Mutating an antibody Fv against a Bacteroidota toxin

The starting design was an antibody Fv that sat across a largely helical face of a toxin from Bacteroidota, with loops from both chains making contact. Every structure and change in binding described here was predicted by a computational model, and none was observed in an experiment.

The target, which may be a single domain of the toxin: MSYKISSKARLDLISIWEFTKENWSTQQADRYYQIIVDKFIEISSHPDLGKNYDDLRTGYRGIIVKSHIIFYRISPQNSIEIIRILHQRMDYKTRLAD

The starting design: VH: QVQLVQSGAEVKKPGSSVKVSCKASGYISTYSELHWVRQAPGQGLEWMGWISIGKDFQQYNEKFKGRVTITADKSTSTAYMELSSLRSEDTAVYYCARSKKSAFYWGQGTTVTVSS VL: DIQMTQSPSSLSASVGDRVTITCKASQNTYGSVAWYQQKPGKAPKSLISSVSNLQSGVPSRFSGSGSGTDFTLTISSLQPEDFATYFCQQGDWEGSTFGQGTKVEIK

Folding the sequences together gives this model.
Amino acid sequence: MSYKISSKARLDLISIWEFTKENWSTQQADRYYQIIVDKFIEISSHPDLGKNYDDLRTGYRGIIVKSHIIFYRISPQNSIEIIRILHQRMDYKTRLAD
Amino acid sequence: QVQLVQSGAEVKKPGSSVKVSCKASGYISTYSELHWVRQAPGQGLEWMGWISIGKDFQQYNEKFKGRVTITADKSTSTAYMELSSLRSEDTAVYYCARSKKSAFYWGQGTTVTVSS
Amino acid sequence: DIQMTQSPSSLSASVGDRVTITCKASQNTYGSVAWYQQKPGKAPKSLISSVSNLQSGVPSRFSGSGSGTDFTLTISSLQPEDFATYFCQQGDWEGSTFGQGTKVEIK
Repeated sequence: MSYKISSKARLDLISIWEFTKENWSTQQADRYYQIIVDKFIEISSHPDLGKNYDDLRTGYRGIIVKSHIIFYRISPQNSIEIIRILHQRMDYKTRLAD
Repeated sequence: QVQLVQSGAEVKKPGSSVKVSCKASGYISTYSELHWVRQAPGQGLEWMGWISIGKDFQQYNEKFKGRVTITADKSTSTAYMELSSLRSEDTAVYYCARSKKSAFYWGQGTTVTVSS
Repeated sequence: DIQMTQSPSSLSASVGDRVTITCKASQNTYGSVAWYQQKPGKAPKSLISSVSNLQSGVPSRFSGSGSGTDFTLTISSLQPEDFATYFCQQGDWEGSTFGQGTKVEIK
């Protein structure tokens, strides 16, 4: 099973990378980026791993990776779309409506 | 260059709460973290948590079992740390610090004394 | 949780000595290691960031080295003003941890 990344999730990744680089290091930023991308691969192989978030948005699932949640959905073609990558303490109800 | 100025020393009784402020002057990136670290007399440094003033979310050290609350006021560039249910072991100097490129840049510290 | 184990806990040395302080992380730190000097009653002062980057105004006798999990702060020729406690530190999104500290005393 494959995955694709939405425009907003791509921007979320960039923001996470820059946040990590600003506060810590490029090496940490690259590490954290890779941890997140590795999780995309894992949920592509096991799409049911994520928690159900239908109460926020129909069809949405979410999985925790370190301090962030990857929000995704499973398409009718049995592929994964990465919707957003948000910090656990963010107001993701508001941010998912964007 | 960011300067961090903390509120003054506090003397508290056991069971009460303390709220320490840390005002940042100068430019703060939307990606900046602001940390709280404490140091008991003669002891090492203990990280308590951080907040992103620009994005208003935070991370805590679980060892404080929910006694610490970190907040920020973006309009004044001020972060706050509140420690509740104080005990004598909470007597320490409380520092705020900005992280940048793997280094902390520290405020002057706030002495909190908890005594009956 | 990444643990930072610093050694020694204290040492005595003479002016002019080479002093080496080590810090071992329980996991790879990905270059997010710093060293601080702290004198009594003062806030910590940043000496080294990103393993080896000397901070502005810090004398060149201070140096940092290491990779992965093993890190060293070196003072090439100890001076009277270097009597202090030294801390290593690492951090990421999950938080930051400090070594226990090394007290450097002049013999």

Antibody residues carry H: for the heavy chain or L: for the light chain, and residues without a prefix belong to the toxin. Numbering is sequential along each chain.

On the heavy side, H:Y31 and H:E33 in CDR-H1 met the helix bearing F19 and N23. H:W50 and H:F57 in CDR-H2 also lay against F19, while CDR-H3 made backbone hydrogen bonds with E22, N23 and W24. On the light side, L:Y30 in CDR-L1 rested on Q27, Q28 and R31, and CDR-L3 reached toward T20, Y32 and H68. Each mutant was made from, and compared with, the best design so far, called the baseline.

The first mutant combined L:D92->W and L:W93->L in CDR-L3, and it underperformed the baseline by a wide margin in silico. L:D92 had formed a salt bridge with R31. L:W93 had nestled among I16, F19, T20, Y32, H68 and H87 and hydrogen-bonded to T20. The mutant could not be placed reliably on the toxin. Leucine lacks both the broad ring and the hydrogen-bond donor of tryptophan, which is a plausible cause, but the effects of the two mutations could not be separated.

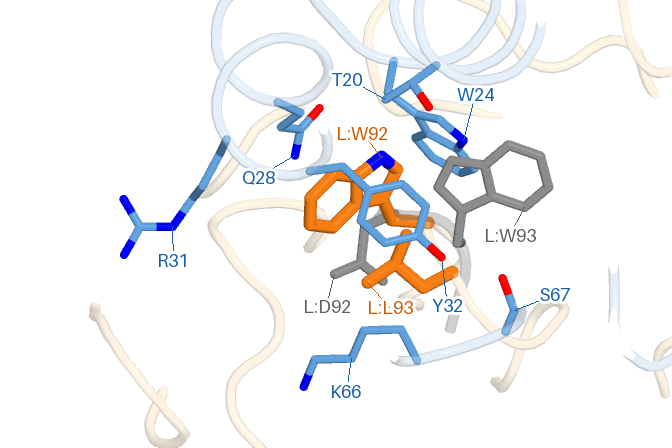
L:D92->W and L:W93->L, with old side chains in gray, new ones in orange, and toxin residues including T20, R31 and Y32 in blue. Only one of the repeated predictions is pictured each time, with dashes for its possible hydrogen bonds; a bond that most other predictions lack is treated as absent in the text.

H:T30->P, in CDR-H1, performed on a par with the baseline and was not kept. Threonine and proline alike only grazed F19, suggesting that this side chain contributed little. Elsewhere, the hydrogen bond from H:K55 to S15 disappeared.

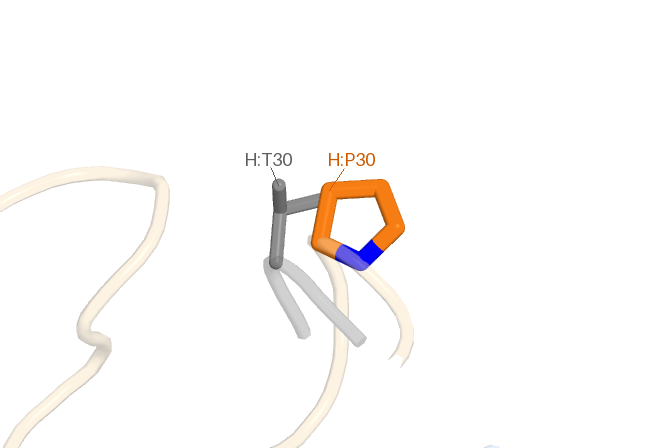
H:T30->P, with no toxin residue near enough to be drawn.

With L:G91->D in CDR-L3, the design underperformed severely in silico. The glycine had been in faint contact with W24 and Q28, and the aspartate version yielded no trustworthy model of the complex. There may have been no room beside W24 for a side chain, particularly a charged one that is costly to remove from water.

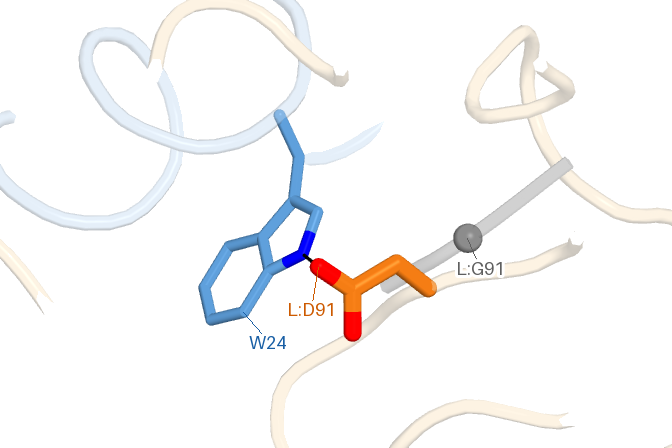
L:G91->D beside the toxin's W24.

L:Y30->F, in CDR-L1, left predicted binding about where it was and was set aside. Phenylalanine retained the backbone hydrogen bond to S25 and the packing against Q28 and R31, though not against Q27. The tyrosine hydroxyl therefore seemed dispensable.

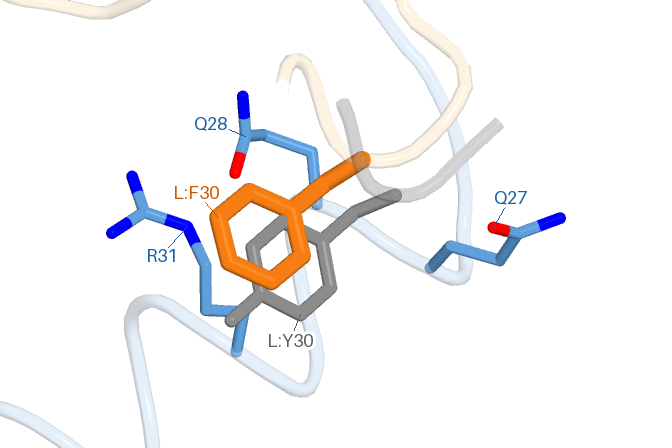
L:Y30->F with the toxin's Q27, Q28 and R31.

The CDR-L3 mutant L:S96->W underperformed in silico. Serine had just brushed W24, and with tryptophan in its place the binding arrangement became uncertain. The large ring probably crowded the site, as a light contact need not mean that there is space to fill.

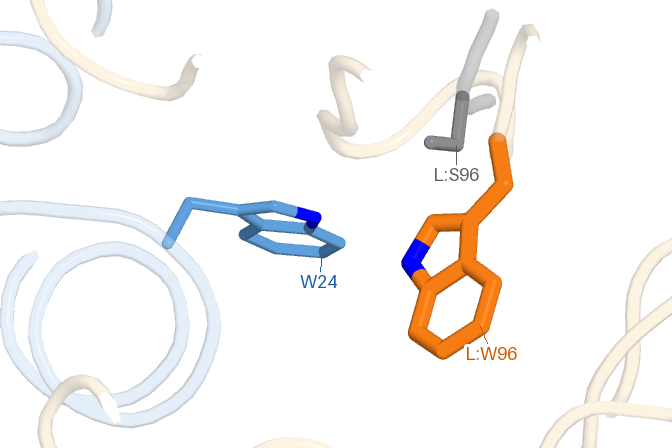
L:S96->W beside the toxin's W24.

L:S32->G, in CDR-L1, roughly matched the baseline without replacing it. Serine had leaned on W24 and hydrogen-bonded to S25, whereas glycine merely skimmed S25 and Q28. The hydrogen bond from H:Q59 to S67 went too. Apparently the design could spare these contacts.

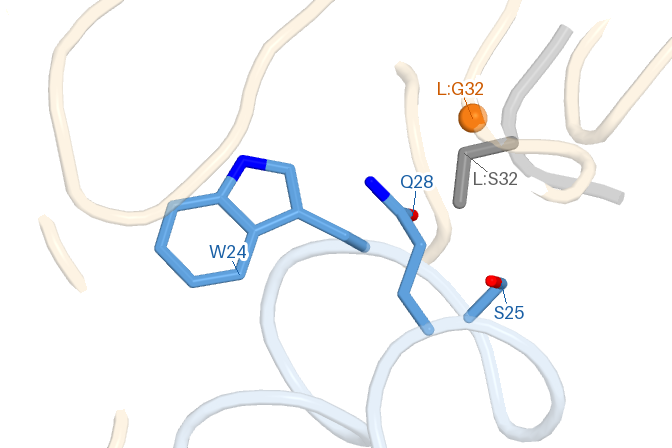
L:S32->G with the toxin's W24, S25 and Q28.

L:Y30->W also made no appreciable difference in silico, so tyrosine stayed. Like phenylalanine, tryptophan preserved the backbone bond to S25 and covered Q28 and R31. This patch appeared to accept any of these aromatic rings, perhaps because each offers a flat face to the long side chains of glutamine and arginine.

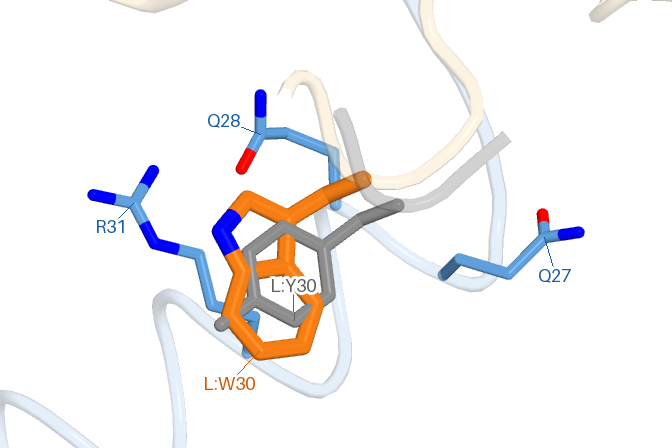
L:Y30->W with the toxin's Q27, Q28 and R31.

H:K55->E, a charge reversal in CDR-H2, outperformed the starting design in silico and became the baseline. Lysine had hydrogen-bonded to S15. Glutamate instead formed a salt bridge and a backbone hydrogen bond with R95, and lay against M90. Pairing an acid with that arginine, in place of a like charge, was the likely source of the gain. The wider interface shifted as well: H:S102 and L:W93 settled against W24 as H:H35 left it, H:F57 came off F19, and H:Q59 lost its bond to S67.

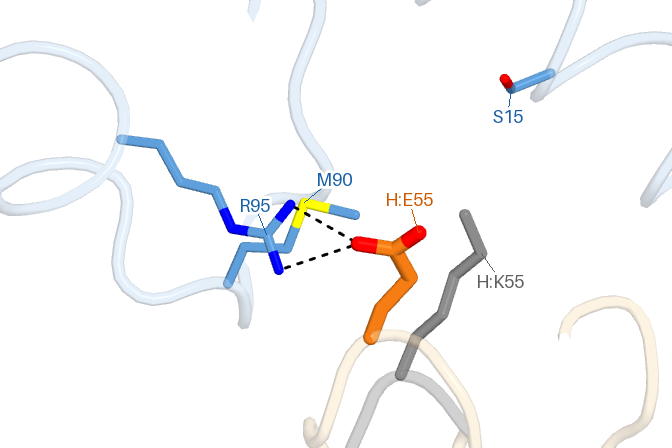
H:K55->E with the toxin's S15, M90 and R95.

In the same loop, H:S52->N came out about level with the new baseline and was dropped. By now the serine was only at the fringe of F19, and asparagine engaged it no further. H:E55 lost its contact with M90, and H:S102 a hydrogen bond to the W24 backbone, without evident cost.

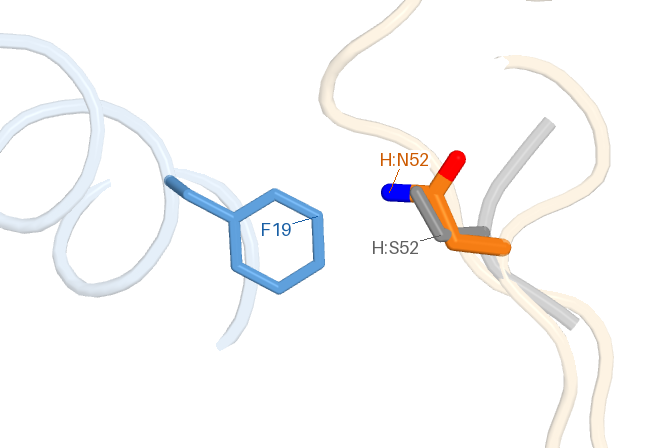
H:S52->N beside the toxin's F19.

Predicted binding was essentially unchanged by H:Y31->K in CDR-H1, which was not carried forward. In this baseline the tyrosine hydrogen-bonded to E18. Lysine made a salt bridge to the same residue and retained the backbone bond to N23. One polar interaction seems to have stood in for another, so a new salt bridge brought no automatic benefit.

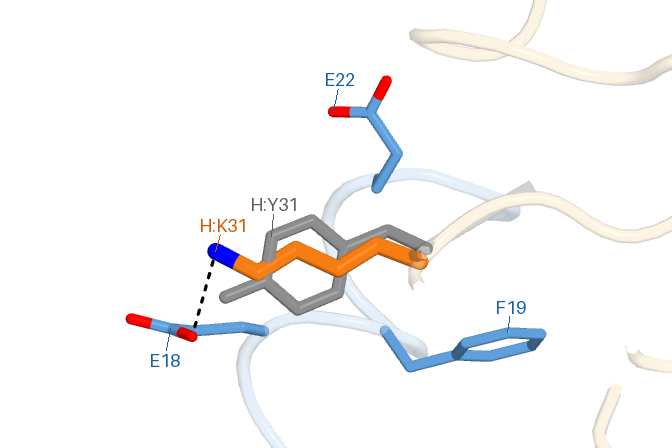
H:Y31->K with the toxin's E18, F19 and E22.

H:S52->F neither outperformed nor underperformed in silico, and serine remained. The phenyl ring did turn a marginal contact with F19 into proper packing, but the backbone hydrogen bond between H:K101 and E22 was lost. The two changes may have offset each other, or the position may simply have mattered little, as the asparagine result also suggested.

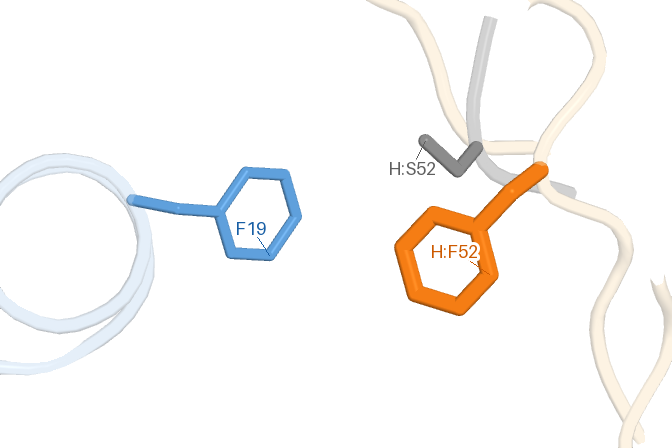
H:S52->F beside the toxin's F19.

In CDR-L2, L:S50->A was a neutral change in silico and was not adopted. Serine had lightly touched W24 and S25, and alanine kept only the glancing contact with W24. The hydroxyl appeared to be doing little there.

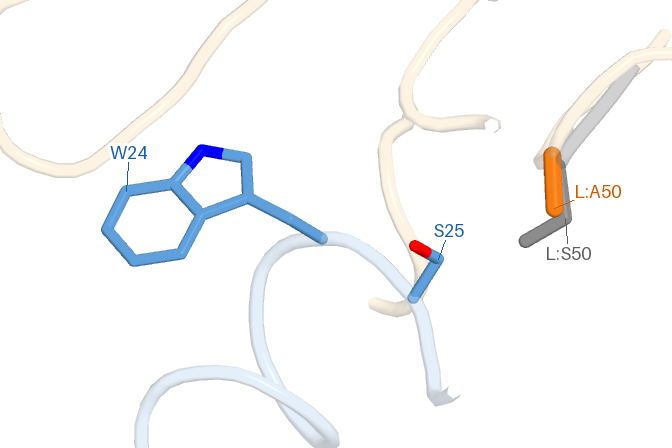
L:S50->A with the toxin's W24 and S25.

L:S32->R underperformed the baseline drastically in silico. Serine had sat against W24, and no dependable placement emerged for the arginine mutant. Since glycine had been tolerated here, losing the serine was an unlikely explanation. More probably, a long, charged side chain could not fit so close to the toxin.

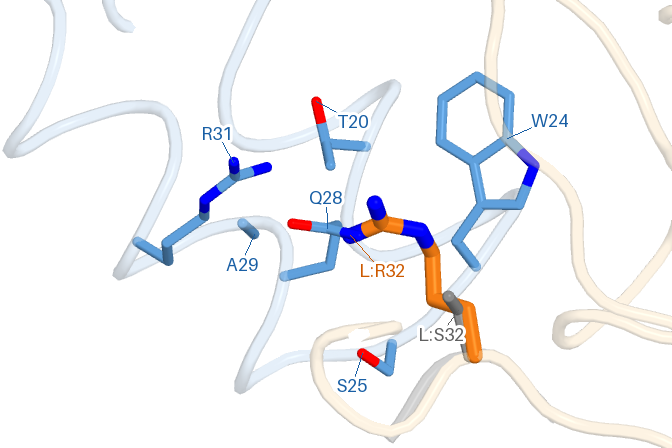
L:S32->R, laid onto the baseline's pose, among toxin residues including W24, S25, Q28 and R31.

The double mutant H:E33->F and L:T29->I, in CDR-H1 and CDR-L1, greatly outperformed the baseline in silico, and both mutations were carried forward. Glutamate had lain against F19, N23 and W24. Phenylalanine met the same residues and added a backbone hydrogen bond to N23, while L:I29 simply kept the backbone bond that threonine had made to Q28. Around them, H:E55 and H:F57 closed onto F19 as H:W50 withdrew from it, H:E55 left M90, and L:Y30 lost a backbone bond with Q28. Replacing a charge between two aromatic residues with a nonpolar ring made chemical sense, but this mutant alone could not assign the credit.

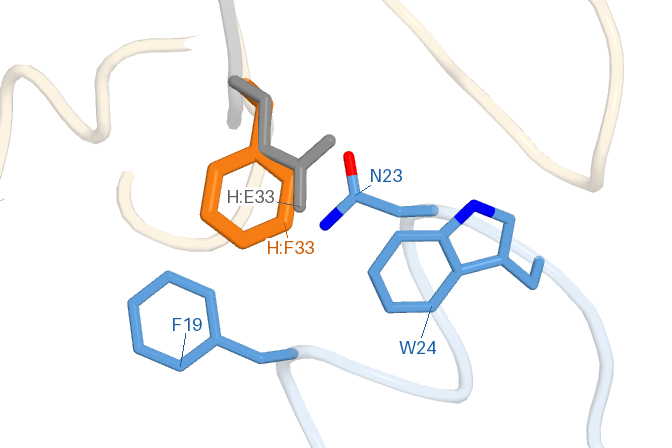
H:E33->F with the toxin's F19, N23 and W24.

Pairing H:F33->L with the reversion L:I29->T gave about the same performance in silico, so the baseline kept H:F33 and L:I29. Leucine reproduced the packing against F19, N23 and W24 and the backbone bond to N23. The restored threonine scarcely reached Q28, and H:Q59 picked up a contact with H87. This mutant differed from the previous baseline only in having leucine in place of H:E33, yet it retained the large gain. That pointed to the heavy-chain position as the source, and to nonpolar character, aromatic or not, as the useful property.

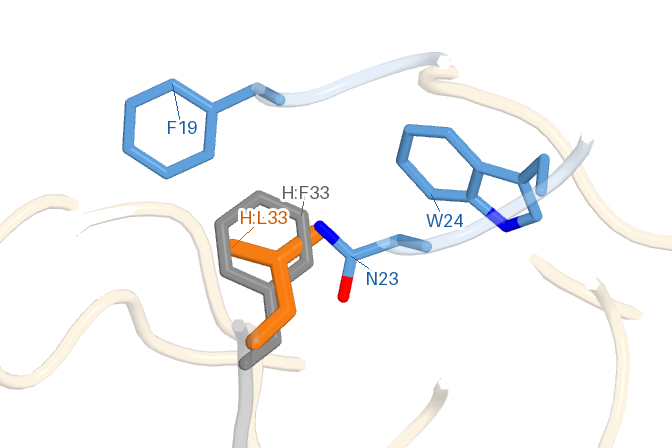
H:F33->L with the toxin's F19, N23 and W24.

Next door in CDR-H1, H:S32->W underperformed in silico and was discarded. Serine had made slight contact with E22 and N23, while tryptophan found no consistent partner on the toxin. Its neighbor H:Y31 lost its packing against S15, E18 and E22, which suggested that the bulky ring had disturbed the loop. Backbone hydrogen bonds gained from L:Y30 to Q28 and from L:W93 to S67 did not make up the difference.

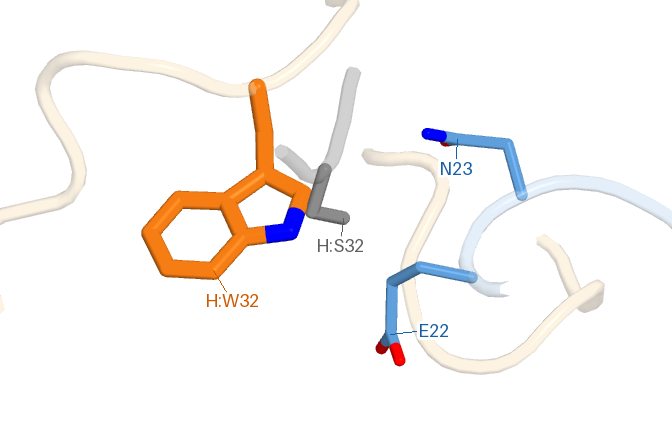
H:S32->W with the toxin's E22 and N23.

L:D92->N, in CDR-L3, outperformed the baseline in silico and was kept. The aspartate's original salt bridge with R31 was already absent from the baseline, and both aspartate and asparagine only brushed W24 and Q28. The contacts did not explain the gain, although removing an unpaired charge from the interface might have helped.

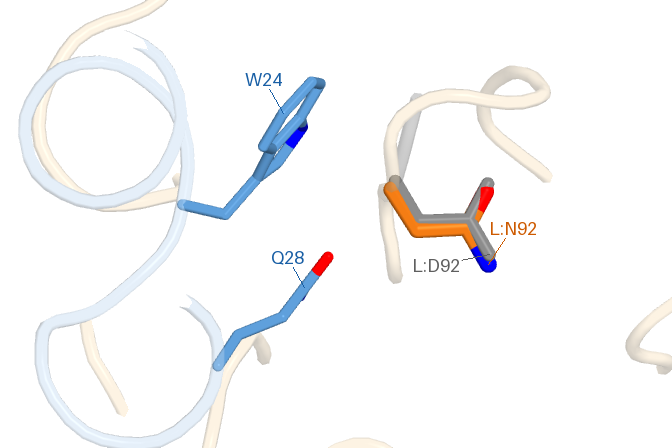
L:D92->N with the toxin's W24 and Q28.

That mutant was the best design overall. It carried H:E33->F, H:K55->E, L:T29->I and L:D92->N, had a confidently modelled interface, and far outperformed the starting design in silico.

The final design: VH: QVQLVQSGAEVKKPGSSVKVSCKASGYISTYSFLHWVRQAPGQGLEWMGWISIGEDFQQYNEKFKGRVTITADKSTSTAYMELSSLRSEDTAVYYCARSKKSAFYWGQGTTVTVSS VL: DIQMTQSPSSLSASVGDRVTITCKASQNIYGSVAWYQQKPGKAPKSLISSVSNLQSGVPSRFSGSGSGTDFTLTISSLQPEDFATYFCQQGNWEGSTFGQGTKVEIK

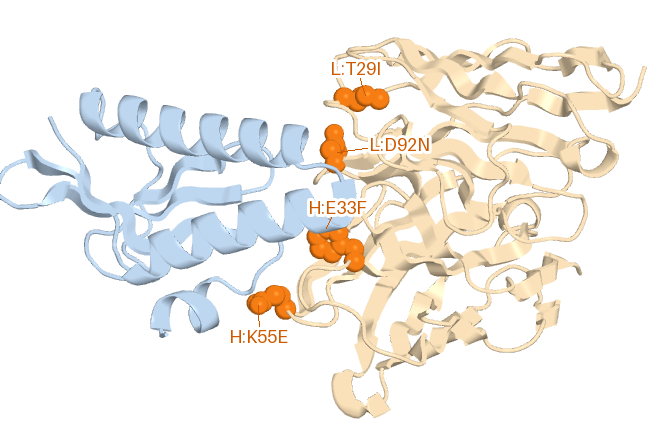
The whole final complex, with the toxin in pale blue, the antibody in pale orange, and side chains that differ from the start as orange spheres.

For this toxin, the predictions favored nonpolar cover over F19 and W24. The clearest preference was for phenylalanine or leucine over glutamate at H:33. In the final model, H:F57 added packing against F19, H87 and M90, and L:W93 spanned I16, F19, W24, Y32, H68 and H87 while hydrogen-bonding to T20. That tryptophan looked worth keeping, although it was never mutated alone. Around this core, the predictions favored glutamate at H:55 facing R95, and neutral asparagine over aspartate at L:92. CDR-H3, which was never varied, held E22, N23 and W24 largely through backbone hydrogen bonds.

There was latitude elsewhere: tyrosine, phenylalanine or tryptophan served at L:30, tyrosine or lysine at H:31, and the substitutions tried at H:30, H:52 and L:50 changed little. What the predictions disfavored was added bulk or charge at the small residues bordering the stretch from E22 to Q28, namely aspartate at L:91, arginine at L:32, and tryptophan at L:96 or H:32. The favored binder kept those positions small.